User: The target is methylated-DNA--protein-cysteine methyltransferase from Actinomycetes.

Target sequence: MSETARWATVNTPDGPFTLIADDNDRILASGWVDDPDYLAALIHSRIQPETVRHAPLAELTGAVEAYYAGDHDIVTKIPVRQHSGDFLLHAWDVLRAVDAGEVVTYSEFAERAGNAPAIRAAASACARNAAALFVPCHRVIGKSGKLTGFRYGVDIKRSLLEREAA

Starting minibinder: DPMTDEEANLVASYLIDEEFAEAVAFLKPYKDKSDDYRRAYELAKKMKAVDNEDIRFEYLIQAIDVLFFQN

In silico complex, binder last:
């Protein structure tokens, strides 16, 4: 059954952050853009909403505000809905268990996801993550400490990591 | 003839850790074996040459997609 999703944007120190949620207030997509169409395109076709409309999502935008106010754990309580094959779904669950203030390498992430040799699959999980912040792919870094990039820019990744280390 | 999963993971680790010379060297004997391997080889060379981290990340994503979904 098709459904109407809702989107809202909240201003943050890292710029506008937009999120899209389904009818049960689960995050379908999120990120540092002021463009809900960009984010909707990241949602897997199997769970793509029929329409996405602007509406208040105070609990969800409030969680983002709380994150920036120092409560880094609040976002881990917000439900996320993503679709992929079993490996990526599991990998995203593993990412949600990486605490604020912790960083892991791509190799460590692959190992925690149950497949230590599958570093390219771990990298794909980070690249295909539609729900930035709520699924914290920014906590995955290169083995030399290099940030290796971020969909919303390496400066935002650095900002998030610095906040979480404080 | 095709790259093994272990070899593809090794190339991916080179690219993630910015060991571009190693990635390019590893991909060179594969570059004429398929369009995907040629694309991965060209992306690795672009990553080596570019100085912008955001553009380099876009190339990384494309290279991982090619190496992860090769057939």
């Amino acid at each position: 059954m098709s459904e109407t999703a809702r989107w809202a944007t909240v201003n943050t120190p890292d710029g506008p952050f937009t999120l899209i949620a389904d009818d049960n207030d689960r995050i379908l997509a999120s990120g540092w853009v002021d463009d809900p169409d960009y984010l909707a395109a990241l949602i897997h076709s199997r769970i793509q909403p029929e329409t996405v409309r602007h509406a208040p999502l105070a609990e969800l935008t409030g969680a983002v505000e709380a994150y920036y106010a120092g409560d880094h754990d609040i976002v881990t309580k917000i439900p996320v809905r993503q679709h992929s094959g079993d490996f990526l779904l599991h990998a995203w669950d593993v990412l949600r268990a990486v605490d604020a203030g912790e960083v892991v390498t791509y190799s460590e992430f692959a190992e925690r996801a149950g497949n230590a040799p599958a570093i390219r699959a771990a990298a794909s999980a980070c690249a295909r993550n539609a729900a930035a912040l709520f699924v914290p792919c920014h906590r995955v870094i290169g083995k030399s400490g290099k940030l290796t990039g971020f969909r919303y820019g390496v400066d935002i990744k650095r900002s998030l990591l610095e906040r979480e280390a404080a | 003839d095709p790259m093994t999963d272990e070899e593809a993971n090794l190339v991916a680790s080179y690219l993630i850790d910015e060991e571009f010379a190693e990635a390019v060297a590893f991909l060179k004997p594969y570059k004429d074996k398929s369009d995907d391997y040629r694309r991965a080889y060209e992306l690795a060379k672009k990553m080596k040459a570019v100085d912008n981290e955001d553009i380099r990340f876009e190339y990384l994503i494309q290279a991982i997609d090619v190496l992860f979904f090769q057939n």

All structures and binding effects discussed here are computed, with none measured.

How does a mutant with the binder substitutions S13→D and E18→L fare?

Advisor: It is inferior to the start by the score. Binder S13, in helix 1, rests against target I119, while E18, in the following loop, forms a salt bridge with target K146. The mutant has no reliable modelled placement. Putting a charge beside isoleucine and removing one beside lysine could both hurt, but their effects cannot be separated. The start remains the current lead.

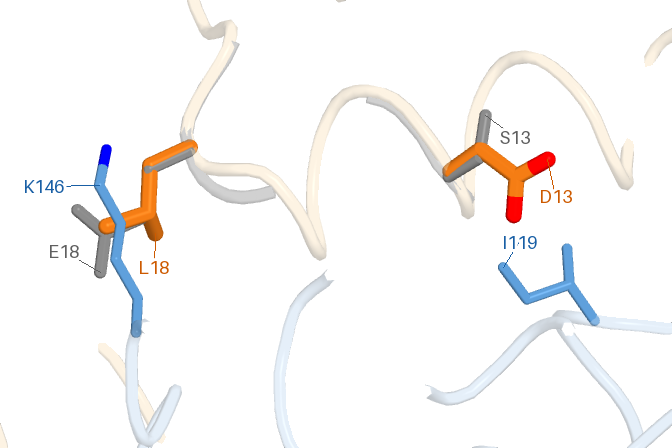
S13→D and E18→L overlaid on the earlier pose, with old side chains gray, new ones orange, and target I119 and K146 blue. Each close-up shows one of several predicted models, with close polar atoms joined by dashes; the description keeps to bonds found in a majority of the models.

User: What about N9→F with I61→V?

Advisor: This pair is predicted to be very damaging and is dropped. Binder N9, in helix 1, hydrogen-bonds to the backbone of target P117 and R120, and I61, in helix 4, touches target A127. The mutant cannot be placed with confidence. Phenylalanine cannot replace those hydrogen bonds, a plausible cause, though neither substitution is isolated here.

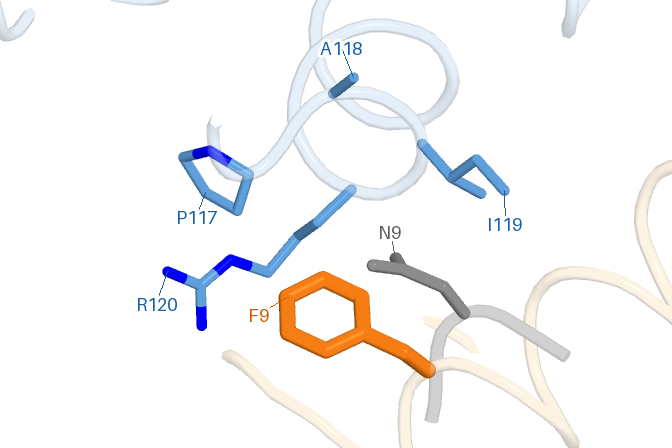
N9→F beside target P117, A118, I119 and R120.

User: What does I16→V do?

Advisor: It is predicted to be helpful, and this mutant becomes the current lead. In binder helix 1, isoleucine lies against target Y106, I119 and T148. Valine keeps the Y106 contact and hydrogen-bonds to T148 through its own backbone, while binder N9 stops packing against I119. The smaller side chain may let the helix settle closer.

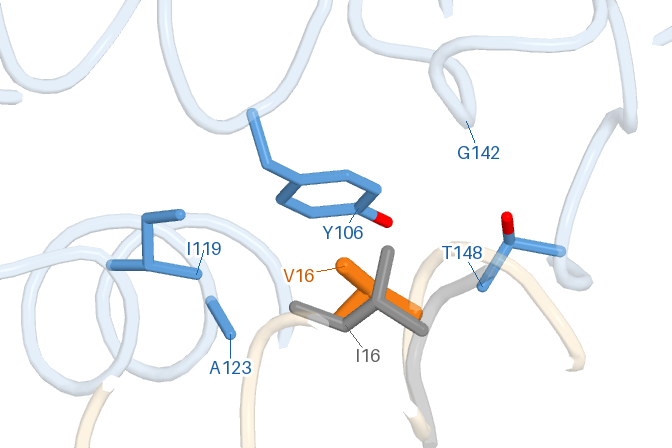
I16→V among target Y106, I119, A123, G142 and T148.

User: And N9→I?

Advisor: By the score, it is far inferior to the current lead. Binder N9 hydrogen-bonds to the target backbone at P117, I119 and R120, and with isoleucine no dependable pose emerges. Both nonpolar replacements tried here lose the pose, suggesting that the amide anchors helix 1.

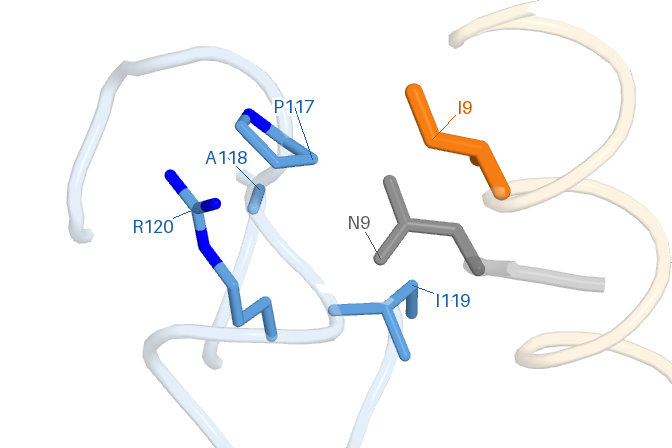
N9→I next to target P117, A118, I119 and R120.

User: How do E53→F and F57→Y perform together?

Advisor: They are predicted to be harmful, so neither is kept. Both sit in binder helix 4. Position 53 still touches target V154, and position 57 still lies against target G149, F150 and R151. These unchanged contacts do not explain the decline.

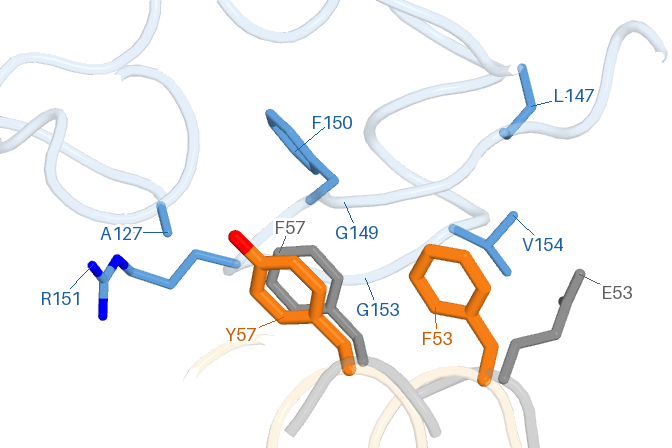
E53→F and F57→Y with target G149, F150, R151 and V154.

User: What happens with D17→N?

Advisor: The mutant is inferior by the score and is set aside. Binder D17, in helix 1, packs against target K143, hydrogen-bonds to its backbone and pairs with its charge. Asparagine keeps the first two interactions but loses the salt bridge. Binder E19 picks up a bridge to K143, while V16 loses its hydrogen bond to target T148. The gain apparently fails to cover the losses.

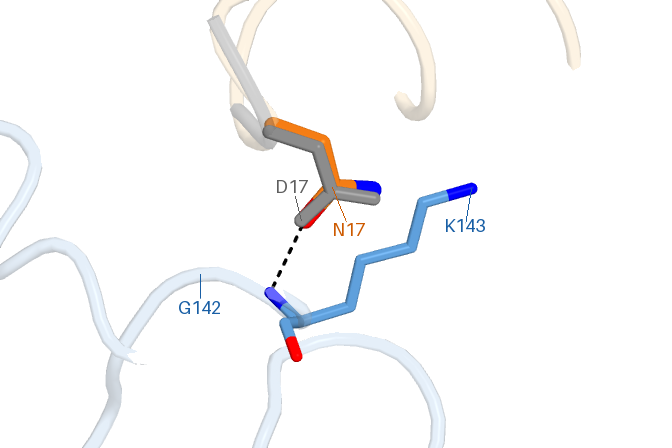
D17→N beside target G142 and K143.

User: And D17→W at the same position?

Advisor: Tryptophan is predicted to be severely damaging, so the current lead stands. Aspartate's contacts with target K143 give way to a complex with no trustworthy pose. The large ring may not fit where a short polar group meets the target backbone.

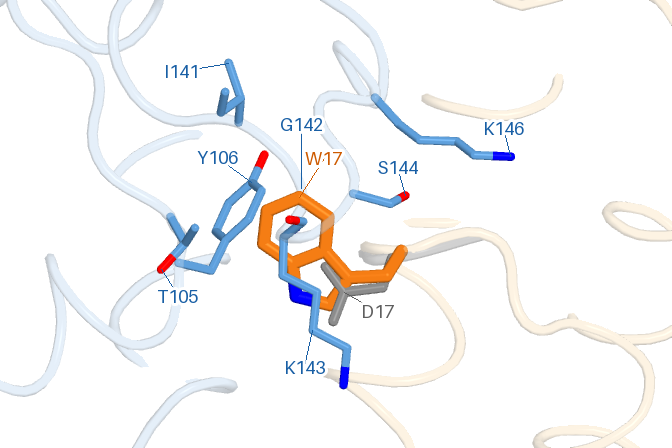
D17→W overlaid on the earlier pose, near target Y106, G142, K143 and K146.

User: What if D17→N is combined with D54→H?

Advisor: The combination is superior by the score and becomes the current lead. In binder helix 4, D54 hydrogen-bonds to the backbone of target V154, whereas histidine bonds to the backbone of target R151 and leans on Y152. Binder N17 holds target K143 without the salt bridge, which E19 again supplies. Binder V16 and E18 also gain contacts with target A123 and T148, respectively. Since D17→N alone is inferior, the benefit appears to come from histidine, by itself or in concert with asparagine.

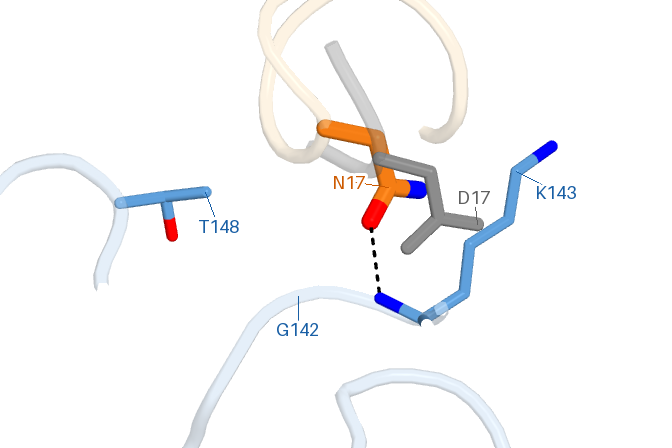
D17→N with target G142, K143 and T148.

User: How does D5→M compare?

Advisor: It is predicted to be very harmful and is not carried forward. Binder D5, in helix 1, forms a salt bridge with target R120, which methionine only grazes. The negative charge seems important opposite this arginine.

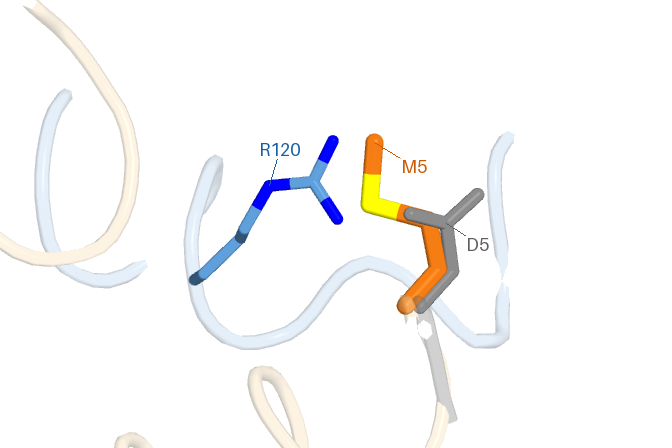
D5→M opposite target R120.

User: What is the effect of A12→Y?

Advisor: This mutant is far inferior by the score, so alanine stays. Either residue in binder helix 1 contacts target R120. With tyrosine, however, binder N9 loses its hydrogen bond to the R120 backbone, although E18 gains one to the backbone of target G149. The bulky ring probably disturbs the close fit around N9.

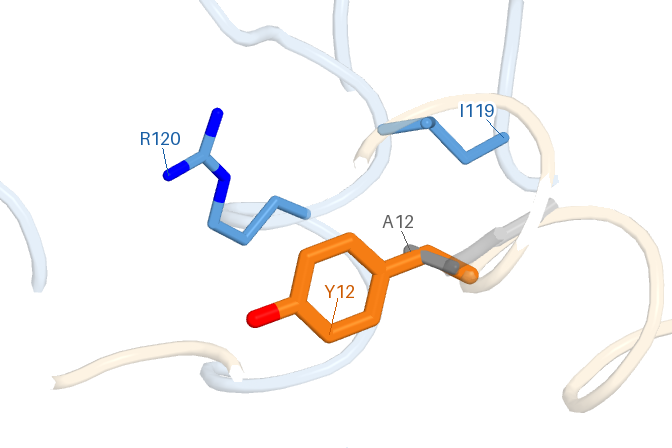
A12→Y beside target I119 and R120.

User: What about H54→Y?

Advisor: The substitution is predicted to be advantageous and joins the current lead. Tyrosine gives up histidine's hydrogen bond to the backbone of target R151, but lies against target G153 as well as Y152. Binder E18 also gains a hydrogen bond to the backbone of target G149. A broader ring may cover this loop better, since glycine leaves its backbone accessible.

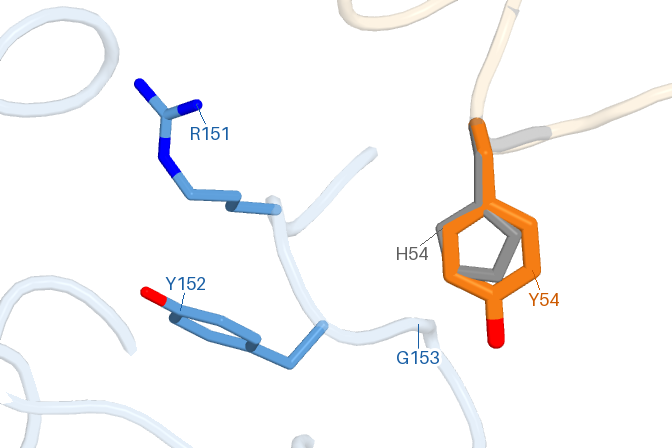
H54→Y along target R151, Y152 and G153.

User: How does a mutant with E18→Y and D65→L do?

Advisor: It is predicted to be highly damaging and is discarded. Two salt bridges vanish, from binder E18 to target K146 and from D65, in helix 4, to target R128. Tyrosine retains contacts with target T148 and G149, but leucine finds no lasting partner. Binder E58 also loses its bridge to target R151, and binder N9 and L67 each lose a hydrogen bond to target R120. New packing by binder E53 and F69 apparently cannot compensate, though neither substitution can be blamed alone.

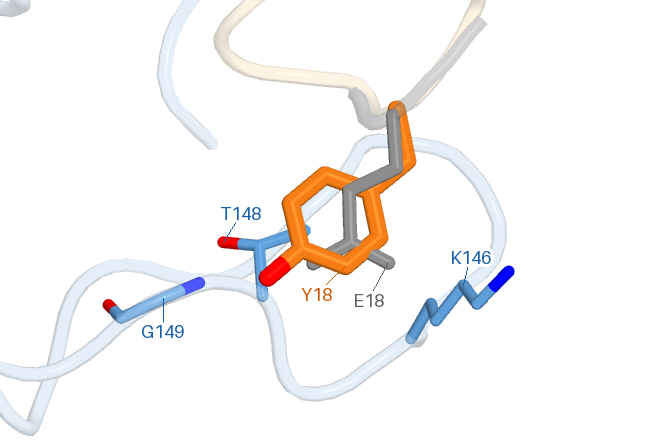
E18→Y near target K146, T148 and G149.

User: And I61→V together with F69→P?

Advisor: By the score this mutant is superior, making it the current lead. Binder I61 only brushes target A127, R128 and R151, whereas valine sits against A127. In the loop after helix 4, F69 has no consistent target contact, and proline just reaches target R128. Binder Q70 now packs against R128, while L67 loses its hydrogen bond to target R120 and F68 its contact with target A121. This end of the binder may seat better, but either substitution could be responsible.

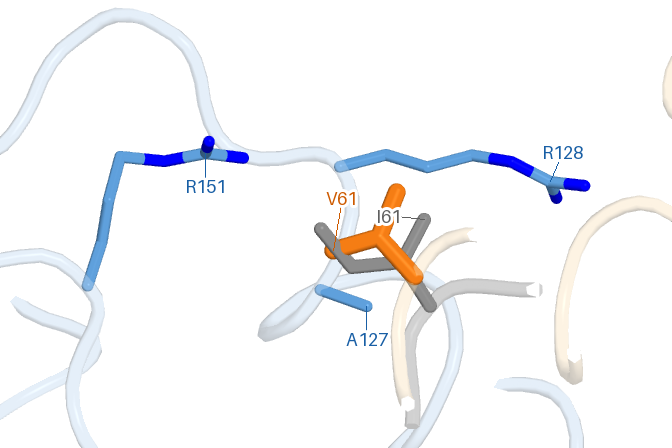
I61→V with target A127, R128 and R151.

User: What does F57→L change?

Advisor: Leucine is predicted to be very harmful, so phenylalanine is retained. Both touch target G149, F150 and R151, but the mutant loses the hydrogen bond from binder E18 to target G149 and the packing of binder Y54 on target Y152. Binder V16 and E53 gain contacts, evidently too little to offset this. The flat ring may support neighbouring interactions in a way leucine cannot.

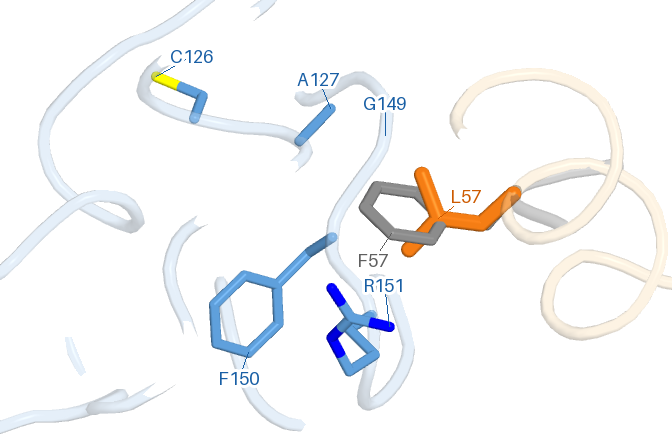
F57→L among target C126, A127, G149, F150 and R151.

User: How about E18→N with E53→V?

Advisor: The pair is far inferior by the score, leaving the current lead unchanged. Asparagine still touches target T148 but loses glutamate's salt bridge to K146 and hydrogen bond to the G149 backbone. Binder E53 rests on target G153 and hydrogen-bonds to the V154 backbone, while valine scarcely reaches G153. Binder V16 and Y54 gain hydrogen bonds, but the reach or charge of one or both glutamates probably matters more.

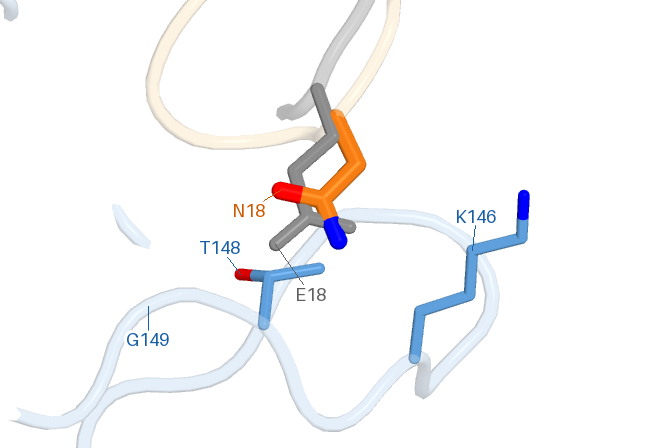
E18→N beside target K146, T148 and G149.

User: What comes of P69→D and Q70→Y?

Advisor: They are predicted to be tolerated, scoring about level with the current lead, and are not adopted. Aspartate loses proline's faint contact with target R128. Tyrosine trades glutamine's R128 contact for packing against target F87, L88, R120, A121 and S124, plus hydrogen bonds with S84, G85 and R120. Binder N71 also gains contacts with target H44 and R128. The contacts do not explain why this wider interface brings no benefit.

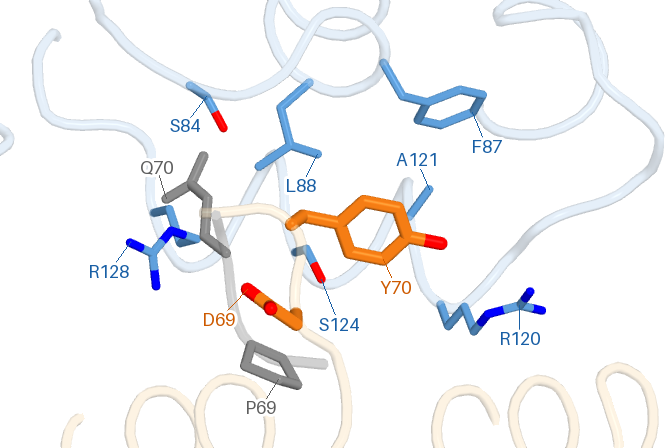
P69→D and Q70→Y with target S84, F87, L88, R120, A121, S124 and R128.

User: Which design is best overall?

Advisor: The mutant carrying I16→V, D17→N, D54→Y, I61→V and F69→P is far superior to the start by the score, and its interface is predicted with confidence.

Final sequence: DPMTDEEANLVASYLVNEEFAEAVAFLKPYKDKSDDYRRAYELAKKMKAVDNEYIRFEYLVQAIDVLFPQN

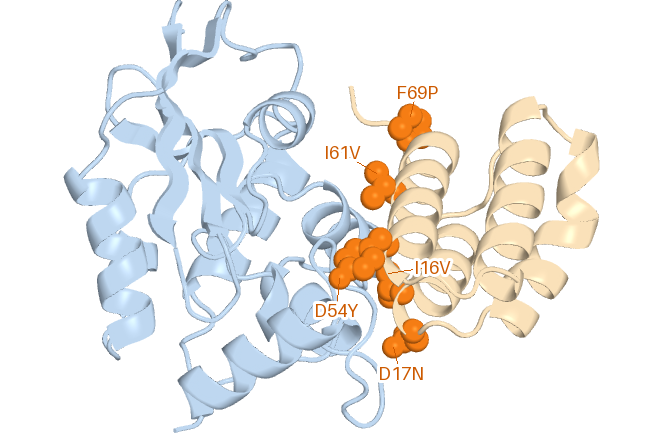
The whole final complex, with the target pale blue, the binder pale orange and side chains that differ from the start as orange spheres.

User: What does this target want from a binder?

Advisor: The predictions favor a helix 1 that fits closely around target I119 and R120, with a negative charge at binder position 5, asparagine at 9 for backbone hydrogen bonds, and a small residue at 12. Valine is preferred to isoleucine at 16, against target Y106. A short polar side chain at 17 meets target K143, and glutamates at 18 and 19 pair with target K146 and K143.

On helix 4, they favor tyrosine at 54 and phenylalanine at 57 over the target loop from G149 to G153. The best design also has E53 at the backbone of target V154, V61 on target A127 and D65 opposite target R128, with P69 in the following loop, although the evidence for these, as for S13 and E18, comes only from paired substitutions.

The predictions argue against bulky rings at binder positions 12 and 17, nonpolar residues at 9, leucine at 57, and hydrophobic replacements for the acids that face the target's arginines and lysines. Added contacts alone do not ensure stronger predicted binding.